Mutating a nanobody against an AraC/XylS-type domain

The target was a Bacteroidales protein containing an AraC/XylS-type helix-turn-helix domain. The site was mostly helical, mixed hydrophobic side chains with lysines and arginines, and included the start of the chain.

Target sequence: MSTKQLYRKIKQYLGITPVEFIRQIRLRKAAQLLEQKKFTVSEVMYMVGFSSPGYFSKCFATQFGCTPRSFLERPEC

Starting nanobody: QVQLQESGGGLVQPGGSLRLSCAASGSSWIEAGMGWYRQAPGKQREQVATIIVFGITDYADSVKGRFTISRDNAKNTVYLQMNSLKPEDTAVYYCNAVRFNLRGRLHSSWGQGTQVTVSS

Here is the predicted structure of the unmutated complex.
């Protein structure tokens, strides 16, 4: 699958922009890393390409319903 | 660089089953999608099955109902379960991944392939 084919599928099936898609994937990966309980919130933020703790926390909470720190303690959120 | 390693190919009788695996080795890249492609002798490489993040799958018409793509995020591995195999499925099967780095640049990577032979 080429990058163009990927973006075509994203537009067709999800109706979101490539930027929004990439952000959602970064946050999903962040949640997966937090669930491993091997990394701090700050380490996970850096590993998935965020550089602002406030922005990361806000975007994560918007997508998952709780902050990264709360998720690390209780992934049910 | 990201490396993709296919396994699980082999010789099987018509009607048999095989499970292909594709493991991605250590990388800071984040996966956006993965897939399986195949190339028979003298033919062009064709899409078999793809899976993108959020679980969206797509299959070639010739394999629908017989092949199932799946992903184990913990193992960083994609699978292709191939059932009811036919001689027409004989090909080299290639794993493909689309990933992005911390700067958001997308890159497509290919494995070296695994041979699947369906013969009486």
């Amino acid at each position: 699958m080429s990058t163009k084919q990927l973006y075509r599928k994203i537009k067709q099936y999800l109706g979101i922009t490539p930027v929004e898609f990439i952000r959602q994937i970064r946050l999903r990966k962040a949640a997966q890393l937090l669930e491993q309980k091997k990394f701090t919130v700050s380490e996970v933020m850096y590993m998935v390409g965020f550089s602002s703790p406030g922005y990361f926390s806000k975007c994560f909470a918007t997508q998952f319903g709780c902050t990264p720190r709360s998720f690390l303690e209780r992934p049910e959120c | 660089q990201v490396q993709l390693q296919e396994s699980g190919g082999g010789l099987v009788q018509p009607g048999g089953s095989l499970r292909l695996s594709c493991a991605a080795s250590g990388s800071s890249w984040i996966e956006a999608g993965m897939g399986w492609y195949r190339q028979a002798p003298g033919k062009q490489r064709e899409q078999v099955a793809t899976i993108i993040v959020f679980g969206i799958t797509d299959y070639a018409d010739s394999v629908k109902g017989r092949f199932t793509i799946s992903r184990d995020n913990a193992k960083n591995t994609v699978y292709l379960q191939m059932n009811s195999l036919k001689p027409e499925d004989t090909a080299v099967y290639y794993c493909n991944a689309v990933r992005f780095n911390l700067r958001g640049r997308l890159h497509s990577s290919w494995g070296q392939g695994t041979q699947v032979t369906v013969s009486s």

Every structure and outcome here was computed, and none was measured. Each variant was compared with its parent, the best design up to that point. Numbering runs sequentially along each chain rather than following an antibody scheme, and all mutations are in the nanobody.

Put simply, W29F with V98E was predicted to make the nanobody stick far less tightly. W29 in CDR1 had no lasting target contact, while V98 in CDR3 rested on target M1 and L6. Glutamate probably suited those hydrophobic neighbors poorly, but the variant could not be placed reliably, and the mutations' effects could not be separated.

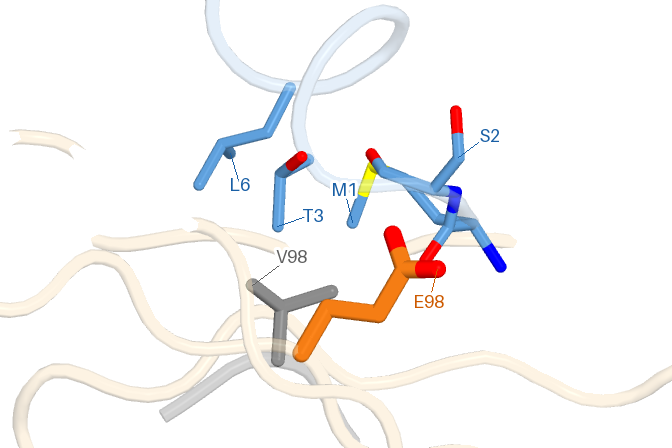
V98E overlaid on the parent's pose, with the old side chain gray, the new one orange, and target M1, S2, T3 and L6 blue. In every panel, a dashed line is a polar contact in that particular model; a bond that most other predictions lack is treated as absent in the text.

Here's what F54D with N96Y did: it sharply lowered predicted affinity. F54 in CDR2 had lain against target L14, F21, Q24 and R28, and N96 in CDR3 had hydrogen-bonded to the backbone of target M1. No dependable binding pose emerged. Losing the ring or crowding the hydrogen bond could each have been responsible.

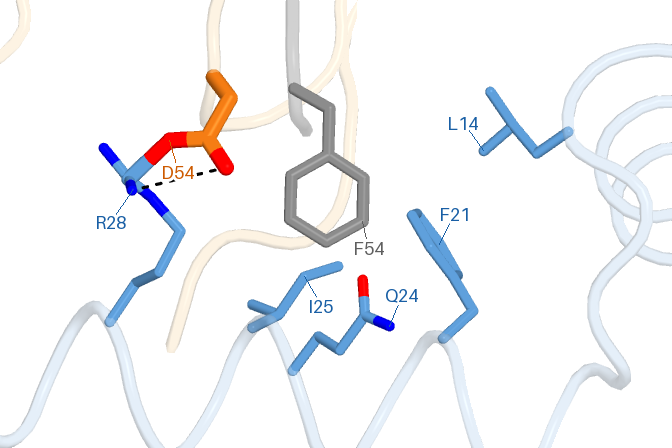
F54D with target L14, F21, Q24, I25 and R28.

Against the parent, the I56K and L102I variant lost heavily on predicted affinity. I56 in CDR2 had touched target Y13 and L14. L102 in CDR3 had met target V48 and G49, its backbone hydrogen-bonding to target R26. The added charge or shifted branching may have disturbed this packing, though the variant's placement was too uncertain to tell.

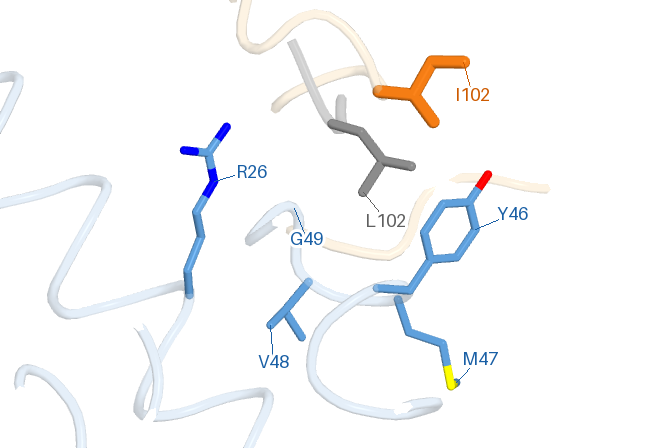
L102I overlaid on the parent's pose, with target R26, V48 and G49.

Applied together, G33R and I52G strongly disfavored modelled binding. G33 in CDR1 had only grazed target M1, while I52 in CDR2 sat against target M1 and L6. The pair added charged bulk and removed a hydrophobic side chain in the same area, a plausible reason why no convincing complex was found.

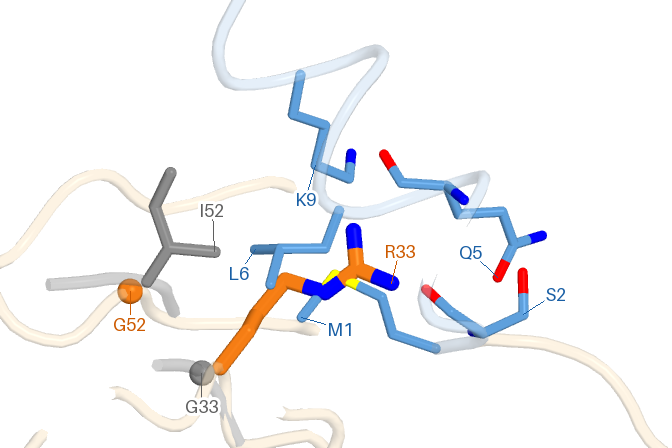
I52G and G33R overlaid on the parent's pose, with target M1, L6 and K9.

Consider I30F in CDR1, which raised predicted affinity greatly. Isoleucine had contacted target R26, K29 and V48, and phenylalanine kept these while reaching I25 too. The larger ring probably covered more of this patch, where the carbon stems of arginine and lysine offer packing surface. The nanobody's F54 also traded target L14 for I25. This variant became the parent.

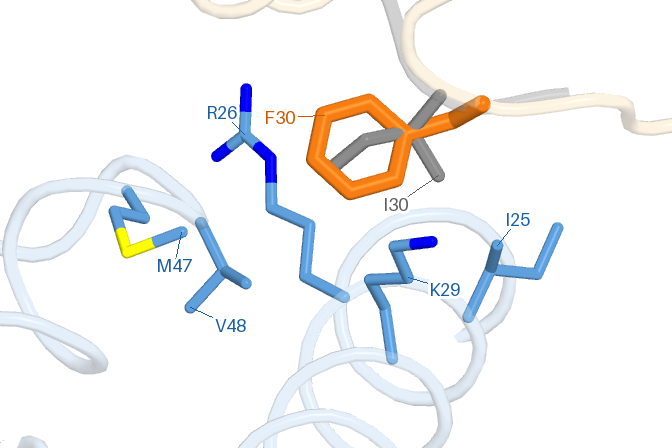
I30F with target I25, R26, K29 and V48.

A32V in CDR1 was predicted to make the nanobody hold on far less tightly. Alanine had touched target F21, and valine added L6. The nanobody's T50 also gained target M1, and its F54 regained target L14. These extra contacts did not explain the loss.

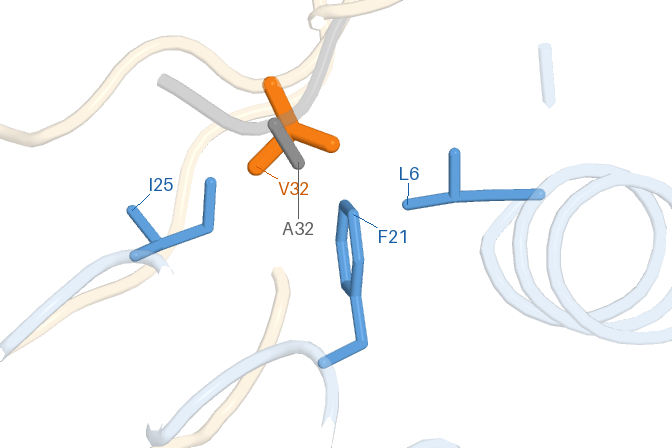
A32V with target L6, F21 and I25.

Here's what T57I in CDR2 did: it raised predicted affinity. Neither side chain made steady contact with the target, so the effect was probably indirect. Nanobody framework residue Q47 gained a hydrogen bond to target K9, while the nanobody's I52 and F54 picked up packing against target M1 and L14, respectively. T57I was carried forward alongside I30F.

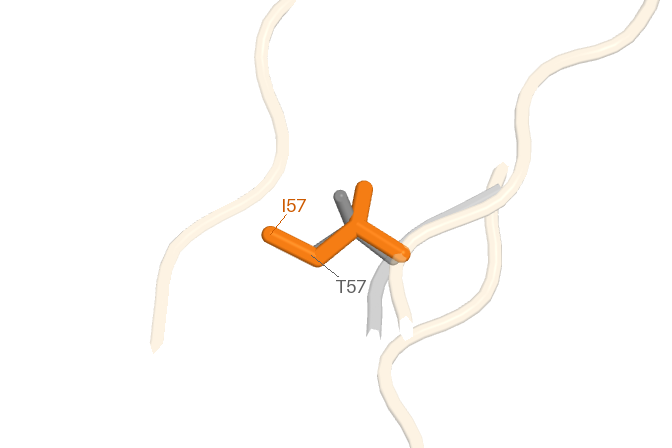
T57I, with no target residue near enough to show.

Against this new parent, N96S roughly tied on predicted affinity. Serine kept asparagine's hydrogen bond to the target M1 backbone, suggesting that either small polar residue could do the job. Framework residues Y37 and Q47 gained hydrogen bonds to target Q5 without evident benefit, and the parent stayed.

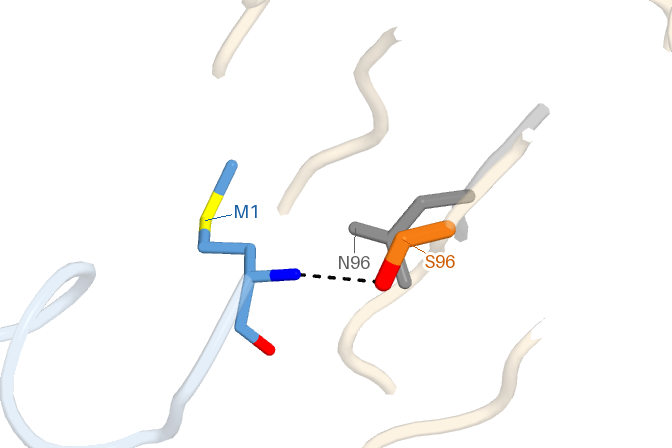
N96S with target M1.

Applied to the parent, G104A in CDR3 was about neutral for computed binding. Glycine had brushed target I22 and R26, and alanine's methyl group settled against I22. The nanobody's F100 lost target R26, perhaps offsetting that gain. The mutation was not kept.

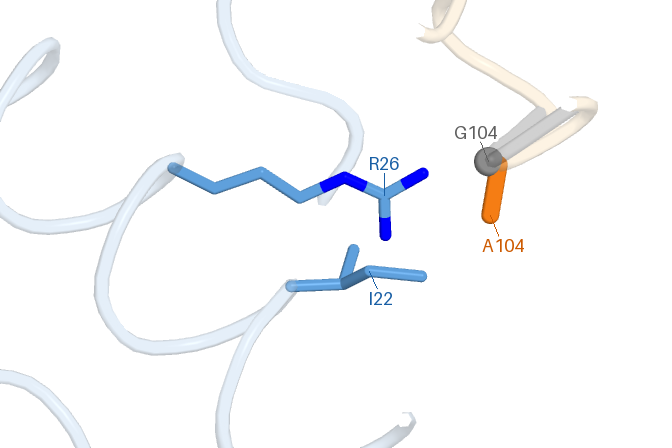
G104A with target I22 and R26.

With F30L, predicted affinity fell far below the parent's. Leucine held on to target K29 but lost I25, R26 and V48. Since isoleucine had also fared much worse than phenylalanine, this patch seemed to favor a broad ring over a smaller branched chain.

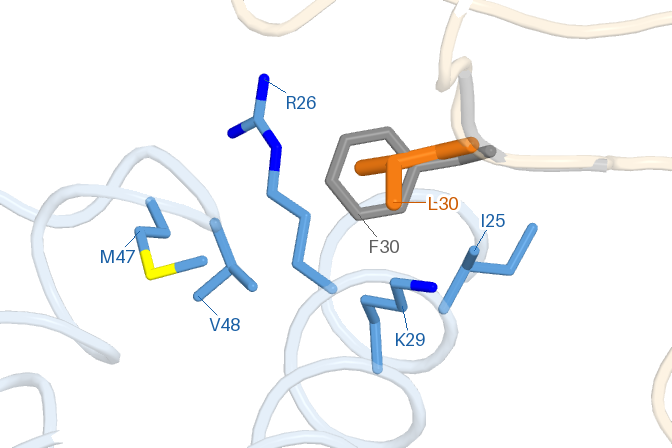
F30L with target I25, R26, K29 and V48.

Put simply, E31D in CDR1 was predicted to leave the nanobody sticking about as before. Both acidic side chains only skimmed target I25, so shortening this one changed little at the interface. The parent kept E31.

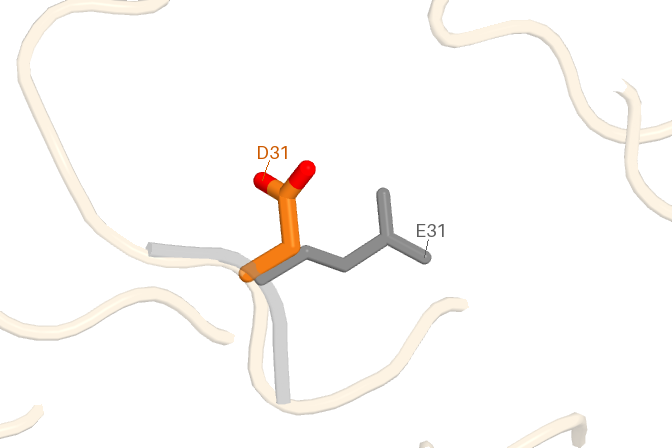
E31D, with no target residue close enough to draw.

Here's what V98E did alone: it lowered predicted affinity. Glutamate retained valine's contact with target M1 but lost L6, and the nanobody's S108 lost its hydrogen bond to the target M1 backbone. This supported the idea that a carboxylate was a poor match for that hydrophobic spot.

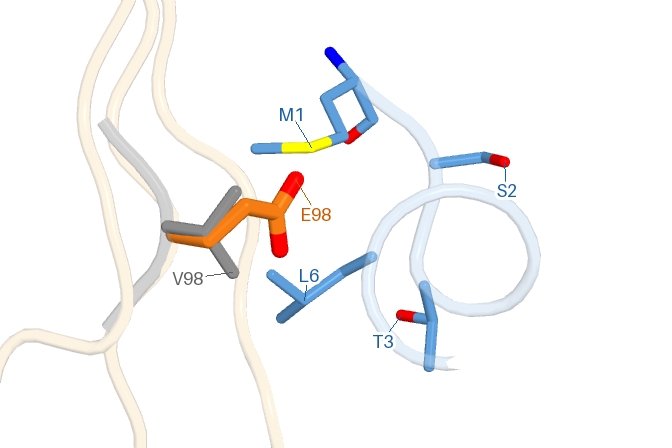
V98E with target M1, S2, T3 and L6.

Tried on the parent that now carried T57I, A32V lost on predicted affinity. Valine again added target L6 to F21. The nanobody's W29 engaged target K29, and its F30 exchanged target V48 for R28, while its I52 and F100 lost target F21 and R26, respectively. These shifts gave no clear single cause.

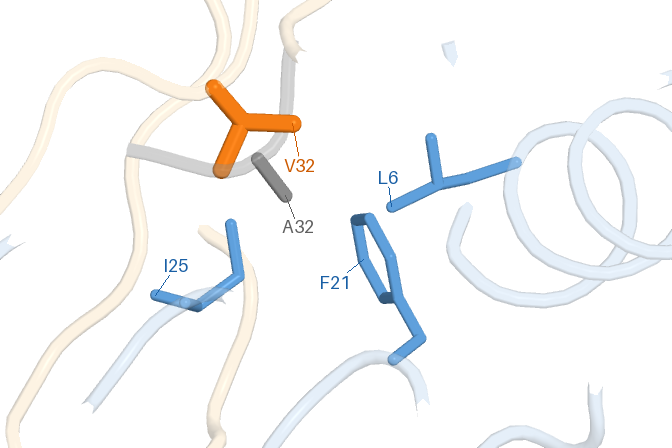
A32V with target L6, F21 and I25.

Applied together, W29F and R103A were roughly neutral for modelled binding and were not retained. Neither ring at nanobody position 29 held a target contact, and CDR3 position 103 only grazed target R26 before and after. Both side chains appeared peripheral.

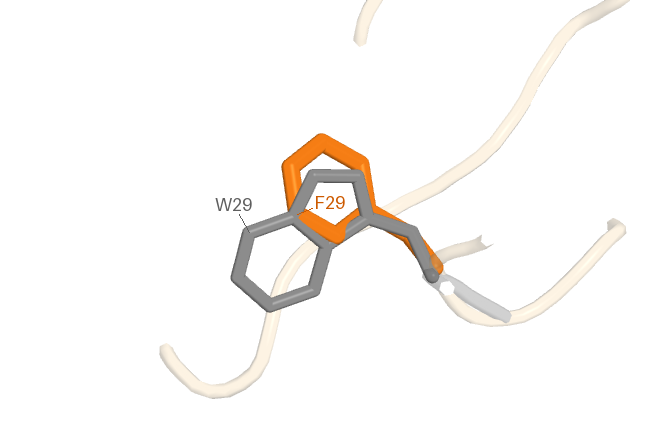
W29F, with no target residue near enough to show.

Consider W29F with A32V, which lowered predicted affinity. Nanobody position 29 still had no steady partner, and valine again touched target L6 as well as F21. The nanobody's D58 gained a hydrogen bond to target Y13, but its I52 lost target K9 and F21, and its V98 lost target M1. The parent remained unchanged.

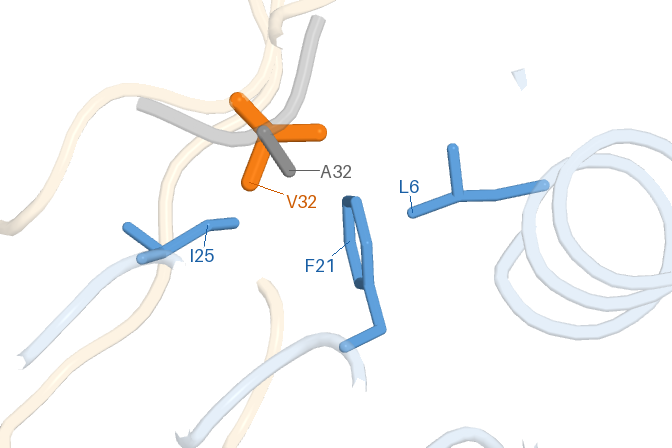
A32V with target L6, F21 and I25.

Put simply, E31D with A32V was predicted to make the nanobody stick more tightly. D31 still skimmed target I25, and V32 met target L6 and F21 as in earlier variants. The nanobody's F30 lost target I25, and its V98 and S108 lost their contacts with target M1, so the contacts did not explain the gain. On this same parent, E31D alone had been neutral and A32V alone unfavorable, suggesting that these neighbors depended on each other. Both were kept.

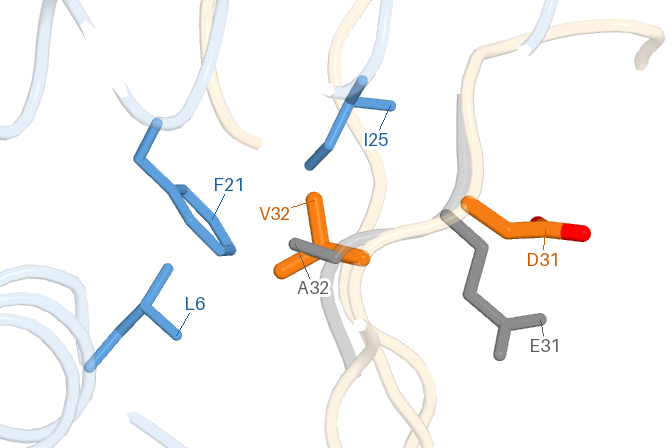
A32V and E31D with target L6, F21 and I25.

The best design therefore carried I30F, E31D, A32V and T57I. Its predicted binding was far better than the starting nanobody's, and its interface was modelled with confidence.

Final nanobody: QVQLQESGGGLVQPGGSLRLSCAASGSSWFDVGMGWYRQAPGKQREQVATIIVFGIIDYADSVKGRFTISRDNAKNTVYLQMNSLKPEDTAVYYCNAVRFNLRGRLHSSWGQGTQVTVSS

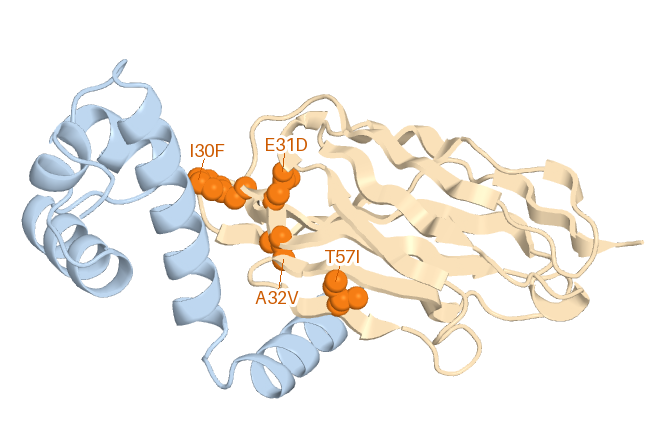
The final complex, with the target pale blue, the nanobody pale orange and the mutated side chains as orange spheres.

Against this target, the predictions favored broad hydrophobic coverage with a few polar anchors. The clearest preference was for phenylalanine at nanobody position 30, against target R26, K29 and V48. In CDR2, hydrophobic I52, V53, F54 and I56 covered a surface including target L6, Y13, L14, F21 and I25. In CDR3, F100, L102 and L106 reached target I22, V48 and Y7, respectively. None of these CDR2 and CDR3 residues was mutated alone, so their individual importance remained an inference.

Among the polar anchors, the nanobody's D58 formed a salt bridge with target K9, and asparagine or serine at nanobody position 96 hydrogen-bonded to the target M1 backbone. The predictions also favored the nanobody's I57, despite its lack of steady contact, and its V32 only alongside D31. They argued against smaller branched residues at position 30, glutamate at 98 and, more tentatively, charging or stripping away the hydrophobic side chains of CDR2.